A surface crowded with arginine and lysine poses an awkward chemical problem: a binder has to replace the water around long, flexible, charged side chains while finding something firm to rest on. The site considered here, on large ribosomal subunit protein eL33 from Ignisphaera aggregans, was such a surface, and the binder was an antibody Fv. All structures and all effects on binding described below were computed, and none was measured.

Target sequence: MSYVSSSTRGIIIGYRKSRARQYCNQVLVKLFTDPKNVARFIGANVVVKDFYNNIYRGRVVRVHSYRNCVVIARFKPNIPGQAIGLYVDLFKT

Starting Fv: VH: QVQLVQSGAEVKKPGSSVKVSCKASGYTFRDYDMHWVRQAPGQGLEWMGVINPNYNLTDYNQRFKGRVTITADESTSTAYMELSSLRSEDTAVYYCAREDDDYYALDYWGQGTLVTVSS VL: DIVMTQTPLSLSVTPGQPASISCRSSRSLQDSEGNTYLHWYLQKPGQSPQLLIYKVSNRFIGVPDRFSGSGSGTDFTLKISRVEAEDVGVYYCSQSFLKPFTFGQGTKLEIK

A model of the two together, with the target as the first chain:
């Protein structure tokens, strides 16, 4: 049983900086995992698919909140604001 | 110019609580995480916790075993740290400090608030 | 928790002479994008800490160029090329890679 060692799901909760500034290249993602496992996802791949089946890929840069299971991910290219609230997949290769 | 102004010194009895305020000016409060760091007399620096005021996300140093609560009030640009069940070893200067997401460091600090816990 | 170890814990320096402070972390402070979350602070007597160097080698605004930082991985150094009287205080290295954020024990710099 290795469900916490290689993959989890999450949800985009917003940008790190407010919308009043330029779009931030850092996006907050809440992970559906145990807080003790959050750090294991540093460097993980993040994949999200939008309503039009476009696929966006990013990487976990660091943990933002251990207590709340929130990480910071950077996407290339930056995702649009419409992606807030979308489910994502996180995994390490 | 960024400025963090903290509430004044306090003298407390063991078992009570203290709440220290940190009023921010010179920047958009919700855009920066606010940290709390303490320094016991003659000792080094000890990180207590952080709040992201935009999303109301917190983290705490587990050494405090749930005695620390950090909150923020956007309307007054003020962060608060409450430490409960005070002990004599909690006597320290308590600092608020801002983290910038470009520096990833505590770039501006409050003047410090001395909390003395004595019986 | 990431342990930050400073050496020496105390320095006494003749004005105009160089000073060097080492900091070692118990694990790498570098993320997958190459950022290294190691910082240096100075606490002058009776004052709050102030940021000197962020991300290993970047001087914060207003910090004189006689201060420089270097290092990688787990080993880091702060250098002062010519110590001045205003440099007295306690120097701390710190990591912001993982929470809880942690600090070295401090290095007290004095003028002799």
């Amino acid at each position: 049983m290795s469900y916490v060692s290689s993959s989890t799901r999450g949800i985009i909760i917003g940008y790190r900086k407010s919308r009043a500034r330029q779009y931030c290249n850092q996006v907050l993602v809440k992970l559906f995992t145990d807080p003790k496992n959050v750090a294991r996802f540093i460097g993980a791949n993040v994949v999200v698919k939008d309503f039009y089946n476009n696929i966006y890929r990013g990487r976990v840069v660091r943990v933002h909140s251990y207590r709340n299971c929130v990480v910071i991910a950077r996407f290339k290219p930056n995702i649009p604001g419409q992606a807030i609230g979308l489910y994502v997949d996180l995994f390490k290769t | 110019q960024v400025q963090l102004v903290q509430s004044g010194a306090e003298v407390k009895k063991p078992g009570s609580s203290v709440k220290v305020s940190c009023k921010a000016s010179g920047y958009t409060f919700r855009d920066y995480d606010m940290h709390w760091v303490r320094q016991a007399p003659g000792q080094g620096l000890e990180w207590m916790g952080v709040i992201n005021p935009n999303y109301n996300l917190t983290d705490y140093n587990q050494r405090f075993k749930g005695r620390v609560t950090i909150t923020a009030d956007e309307s007054t640009s003020t962060a608060y740290m409450e430490l409960s069940s005070l002990r004599s070893e909690d006597t320290a200067v308590y600092y608020c400090a801002r983290e910038d997401d470009d520096y990833y460091a505590l770039d501006y600090w409050g003047q410090g608030t001395l909390v003395t816990v004595s019986s | 928790d990431i342990v930050m170890t400073q050496t020496p814990l105390s320095l006494s320096v003749t004005p105009g002479q160089p000073a060097s402070i080492s900091c070692r972390s118990s694990r790498s402070l570098q993320d997958s994008e190459g950022n290294t979350y190691l910082h240096w602070y100075l606490q002058k007597p009776g004052q709050s800490p102030q940021l000197l160097i962020y991300k290993v080698s970047n001087r914060f605004i207003g910090v004189p160029d006689r201060f420089s930082g270097s290092g990688s991985g787990t080993d880091f150094t702060l250098k002062i090329s010519r110590v001045e009287a205003e440099d007295v205080g306690v120097y701390y290295c710190s990591q912001s890679f993982l929470k809880p954020f942690t600090f070295g024990q401090g290095t007290k710099l004095e003028i002799k």

Antibody residues carry H: or L: for the heavy or light chain and are numbered sequentially along each chain, while target residues have no prefix. In the starting model, CDR-H2 lay against the target's strands and the loop from Tyr66 to Asn68. H:Asp33 and H:Glu99 formed salt bridges with Arg16, and L:Glu33 with Arg74. Each mutant was compared with the parent sequence, meaning the best design up to that point.

H:Asp101Thr, in CDR-H3, improved predicted binding and was carried forward. The aspartate had rested against Arg16 and Lys17 without forming a salt bridge. Threonine hydrogen-bonded to the Lys17 backbone and, through its own backbone, to Gln26, although H:Asn52 lost its packing against His64. A small neutral group was probably cheaper to bury here than a poorly paired carboxylate.

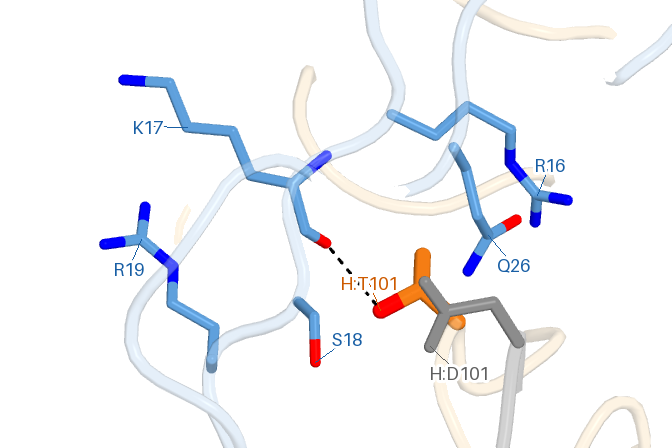
H:Asp101Thr beside Arg16, Lys17 and Gln26, with the old side chain in gray, the new one in orange and target residues in blue. These views use one predicted model apiece and draw its polar contacts as dashes; a bond that most other predictions lack is treated as absent in the text.

L:Ser96Arg, in CDR-L3, was strongly disfavored by the calculation. The serine had only grazed Arg62, and the mutant could not be placed reliably on the target. A bulky cation so close to Arg62 plausibly brought both crowding and repulsion.

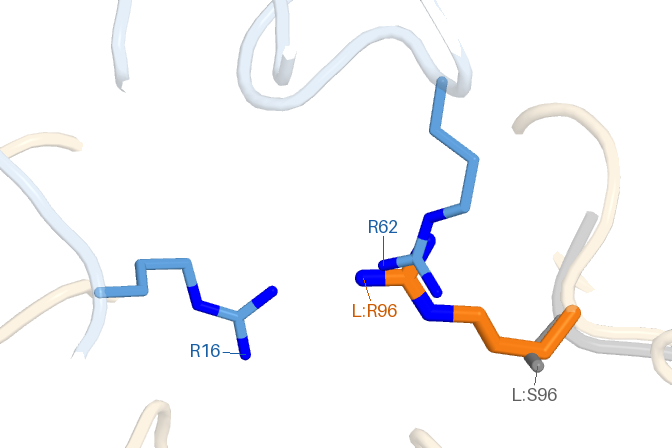
L:Ser96Arg, laid onto the parent's pose, near Arg16 and Arg62.

With H:Asn52Leu, in CDR-H2, predicted binding was essentially unchanged, and asparagine stayed. Leucine traded a hydrogen bond to His64 for packing against it. H:Asp33 also engaged His64, while H:Asp59 lost its bond to the Arg67 backbone, so gains and losses may have cancelled.

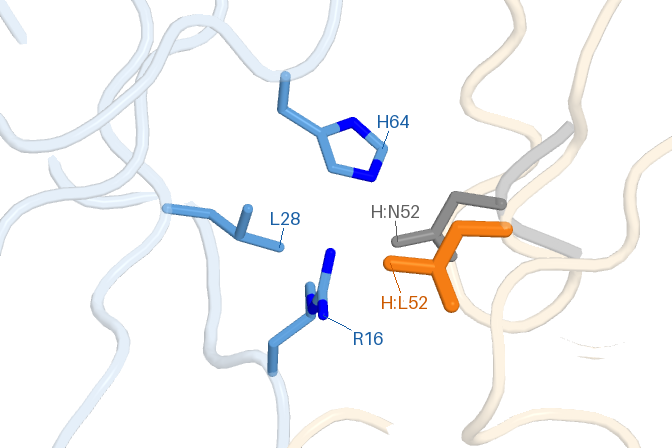
H:Asn52Leu with Arg16, Leu28 and His64.

The calculation favored L:Phe97His, in CDR-L3, and it joined the parent sequence. Both rings made only marginal contact with Arg62, so the contacts did not explain the preference for the smaller, more polar one.

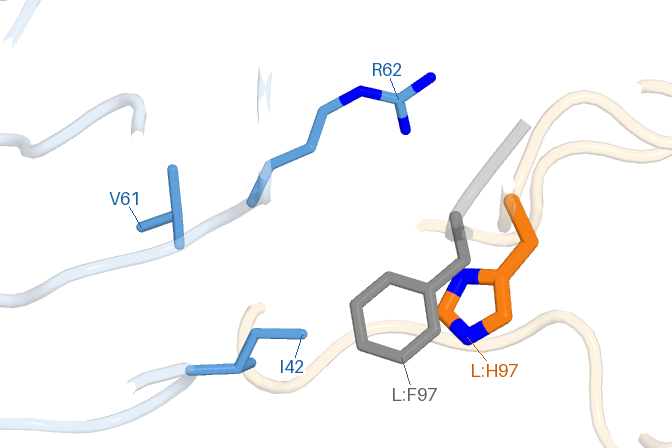
L:Phe97His with Ile42, Val61 and Arg62.

H:Asp31Ala, in CDR-H1, sharply reduced predicted binding. The aspartate had lain against Lys17 and hydrogen-bonded to both the side chain and backbone of Ser18. A methyl group cannot make those bonds, which may be why the mutant gave no dependable model of the complex.

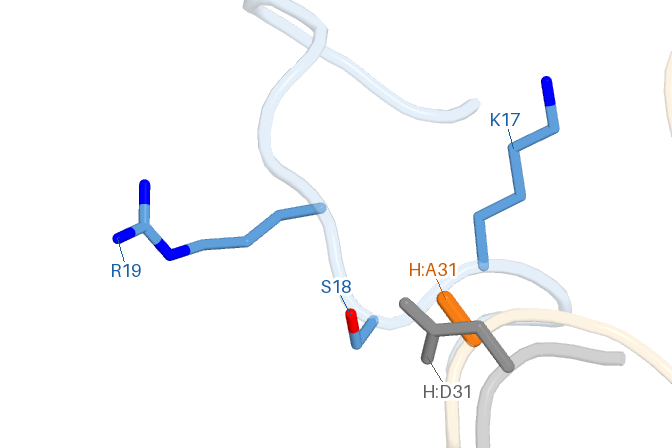
H:Asp31Ala beside Lys17, Ser18 and Arg19.

H:Tyr104Phe, in CDR-H3, reduced predicted binding. Tyrosine had packed against Arg62 and hydrogen-bonded to Gln26. Phenylalanine touched both, as well as Val61, and H:Glu99 gained a salt bridge to Arg62, but that apparently did not make up for the missing hydroxyl and the packing lost at H:Thr101 and L:Glu33.

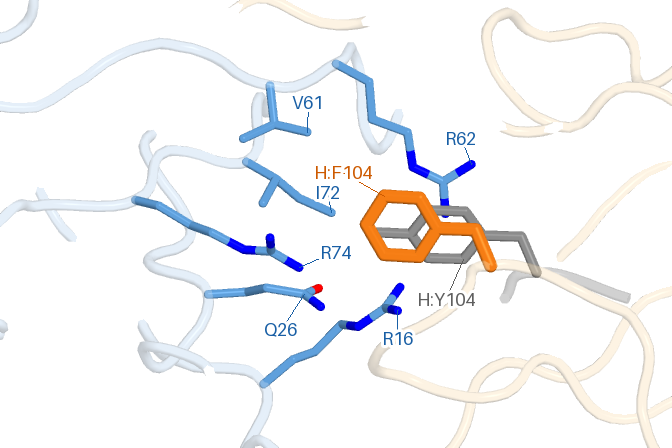
H:Tyr104Phe among Gln26, Val61 and Arg62.

H:Tyr55Leu, in CDR-H2, was disfavored by the calculation. The tyrosine had covered Ile13, Gly14 and Leu28 and hydrogen-bonded to the Tyr15 backbone. Leucine reached only Ile13, and the bond from H:Asn52 to His64 disappeared too. Hydrophobicity alone seemed insufficient on this patch without the ring's breadth or its polar tip.

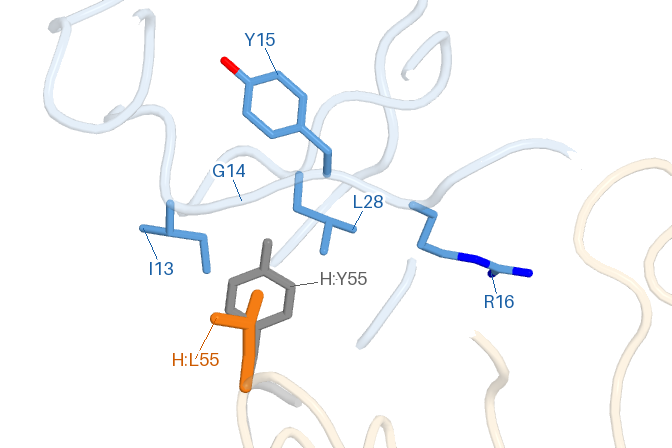
H:Tyr55Leu with Ile13, Gly14, Tyr15 and Leu28.

For H:Thr101Gln, predicted binding was reduced. Glutamine still lay against Lys17, and its backbone bonded to Arg16 and Lys17, but threonine's packing against Arg16 and backbone bond to Gln26 were gone. The position appeared to prefer a compact side chain as well as a neutral one.

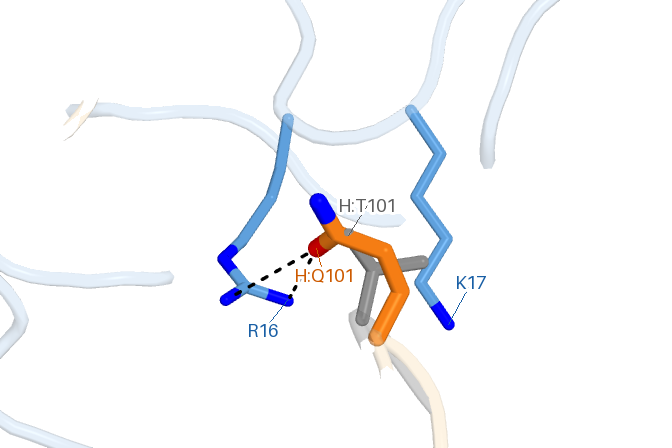
H:Thr101Gln beside Arg16 and Lys17.

L:Phe101Met, in CDR-L3, greatly reduced predicted binding and left the antibody's placement uncertain. The phenylalanine had scarcely reached Arg62, so direct contacts offered no explanation. An aromatic residue at this end of CDR-L3 often packs between the variable domains, and it may have been supporting the loops.

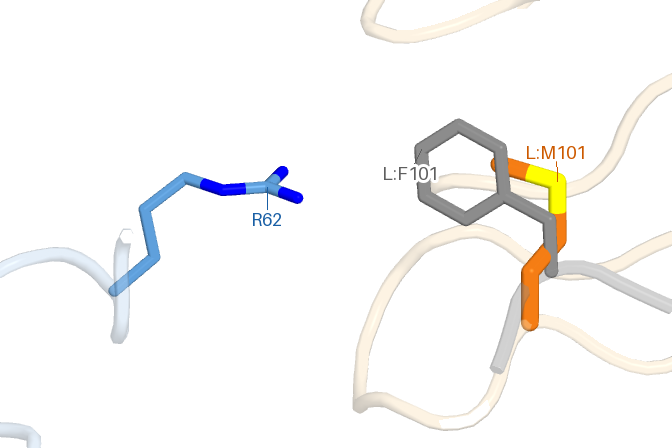
L:Phe101Met near Arg62.

The calculation strongly disfavored H:Tyr32Lys, in CDR-H1. Tyrosine had packed against Lys17 and hydrogen-bonded to it, whereas the mutant had no well-defined position on the target. The likely cost was replacing a ring that accommodated Lys17 with a charge that repelled it.

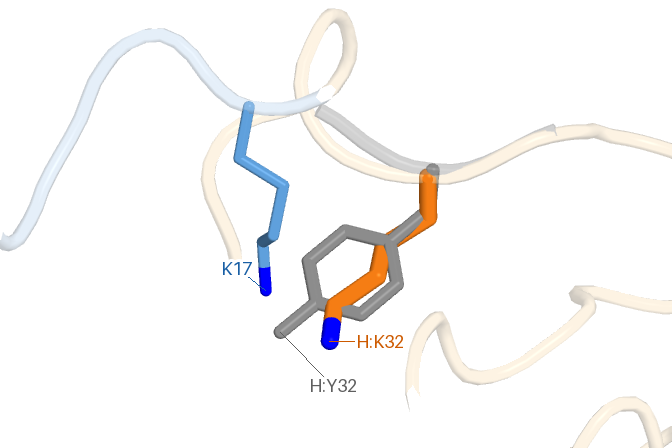
H:Tyr32Lys, laid onto the parent's pose, beside Lys17.

The double mutant H:Asp59Thr/L:Lys99Phe, spanning CDR-H2 and CDR-L3, had reduced predicted binding. The aspartate had hydrogen-bonded to the backbone of Tyr66 and Arg67, and the lysine had lain along Tyr66 while bonding to the His64 backbone. In the mutant, threonine bonded to the His64 backbone, phenylalanine packed against Arg62 and His64, and H:Thr58 lost its bonds to Arg67 and Asn68. A looser hold on this loop probably outweighed new polar contacts elsewhere, though neither mutation could be blamed individually.

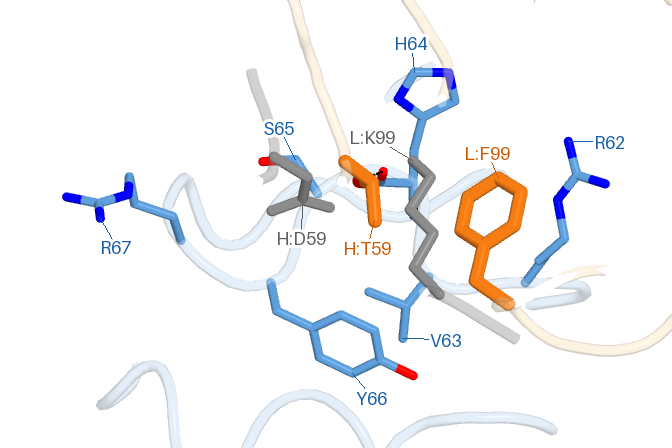
H:Asp59Thr/L:Lys99Phe along the target segment from Arg62 to Arg67.

H:Thr58Gln, in CDR-H2, left predicted binding about unchanged and was not kept. Both residues bonded to Ser65 and Asn68 through their backbone and also hydrogen-bonded to Arg67. That reliance on main-chain atoms probably explained the tolerance.

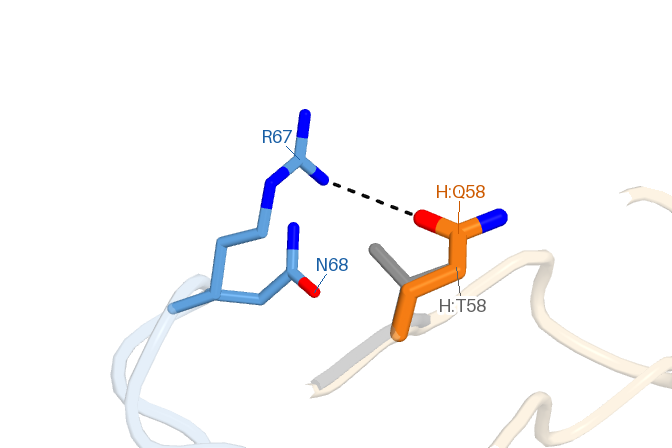
H:Thr58Gln beside Arg67 and Asn68.

H:Asn52Asp was favored by the calculation and entered the parent sequence. Aspartate kept the hydrogen bond to His64 and added packing against it, whereas asparagine and leucine had each offered only one of these. Its negative charge may also have suited the basic surroundings.

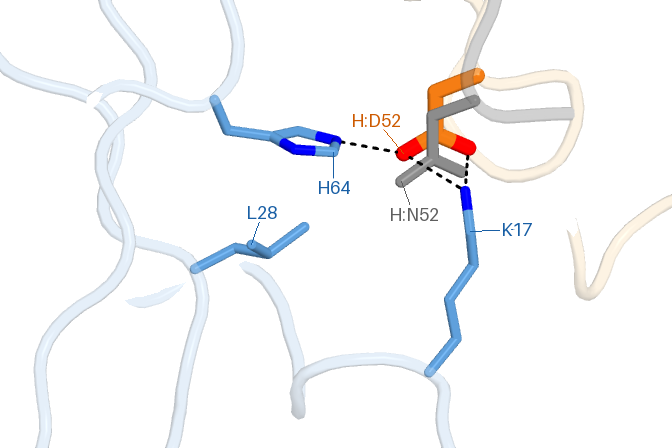
H:Asn52Asp with Lys17, Leu28 and His64.

With H:Asn54Glu/L:Leu98Thr, predicted binding was improved, and both mutations were retained. In CDR-H2, glutamate turned a glancing contact with Lys17 into a salt bridge, although H:Asp52 lost its packing against His64. In CDR-L3, threonine merely brushed Tyr66, as leucine had. The salt bridge was a plausible contributor, but neither mutation was tested alone.

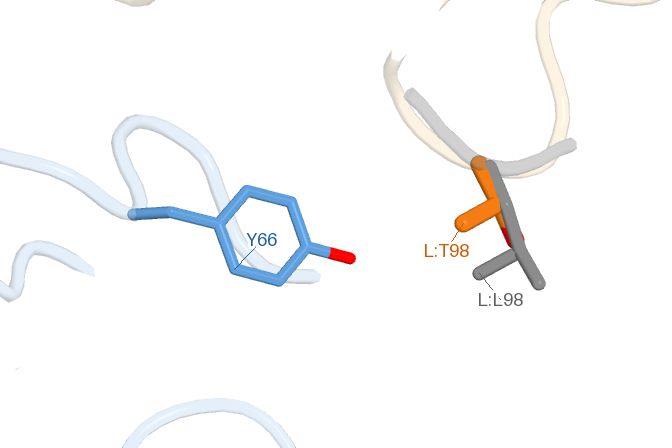
L:Leu98Thr near Tyr66.

H:Tyr55Asn reduced predicted binding by a large margin. In this parent the ring rested on Ile13 and Leu28, while asparagine made only faint contact with Lys17 and Leu28. Together with the milder loss for leucine, this suggested a need for a broad nonpolar surface here.

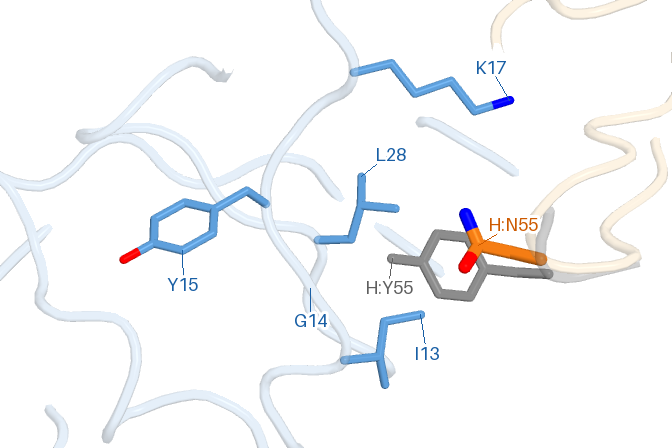
H:Tyr55Asn with Ile13, Lys17 and Leu28.

H:Thr101Asp, a return to the starting residue, was disfavored by the calculation. Threonine's backbone bond to Arg16 was lost, and aspartate hardly engaged Arg16 or Arg19, although H:Asp52 and H:Tyr55 regained contacts with His64 and Tyr15, respectively. Again a carboxylate at this position found no salt bridge, consistent with an unrewarded cost of shedding water.

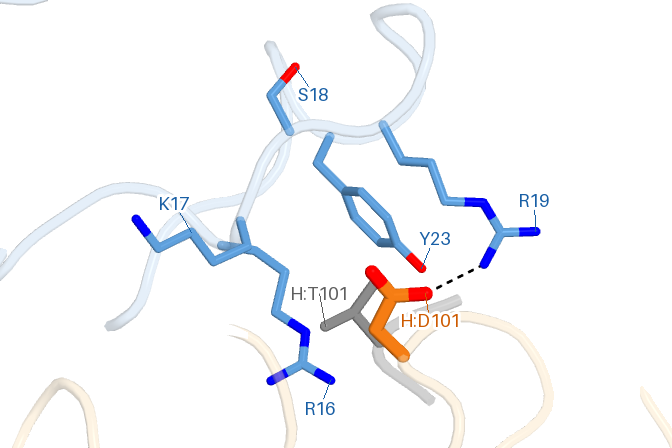
H:Thr101Asp near Arg16, Lys17 and Arg19.

The best design overall was H:Asn52Asp/H:Asn54Glu/H:Asp101Thr/L:Phe97His/L:Leu98Thr. Its predicted binding was greatly improved over the start, and its interface was modelled with confidence.

Final Fv: VH: QVQLVQSGAEVKKPGSSVKVSCKASGYTFRDYDMHWVRQAPGQGLEWMGVIDPEYNLTDYNQRFKGRVTITADESTSTAYMELSSLRSEDTAVYYCAREDTDYYALDYWGQGTLVTVSS VL: DIVMTQTPLSLSVTPGQPASISCRSSRSLQDSEGNTYLHWYLQKPGQSPQLLIYKVSNRFIGVPDRFSGSGSGTDFTLKISRVEAEDVGVYYCSQSHTKPFTFGQGTKLEIK

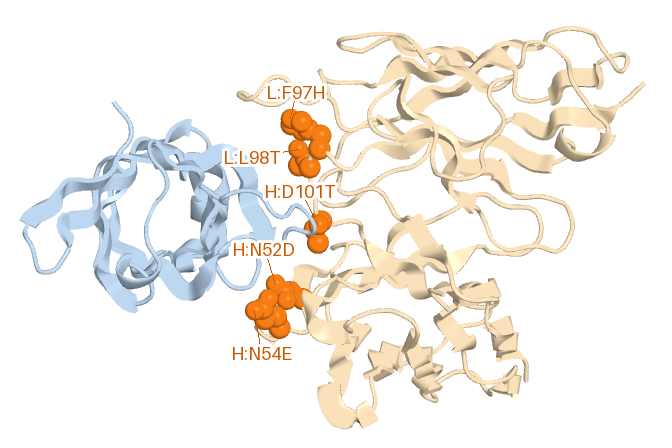
The whole final complex, with the target in pale blue, the binder in pale orange and side chains that differ from the start as orange spheres.

Taken together, the predictions favored a binder that met this basic surface with carboxylates placed where they had definite partners. In the final model, H:Asp52 and H:Glu54 paired with Lys17, and L:Glu33 with Arg74. H:Asp100 and H:Asp107 paired with Arg19, despite the like charge of H:Arg98 nearby. The stretch from His64 to Asn68 was held largely by hydrogen bonds involving backbone atoms, from H:Asp59, L:Lys99 and position H:58, where threonine and glutamine served about equally. Tyrosine was preferred at H:55, over Ile13 and Leu28, and at H:104, where it combined packing against Arg62 with a hydrogen bond. At H:101, compact, neutral threonine did better than aspartate or glutamine, and histidine was favored at L:97 for reasons the contacts did not reveal.

The calculations argued against placing positive charge beside Lys17 or Arg62, shrinking H:Tyr55, or assuming that an acid helps wherever a basic residue is near. They also favored keeping H:Asp31, H:Tyr32 and L:Phe101. None of these was among the main contacts of the final model, yet replacing each in an earlier parent had sharply reduced predicted binding.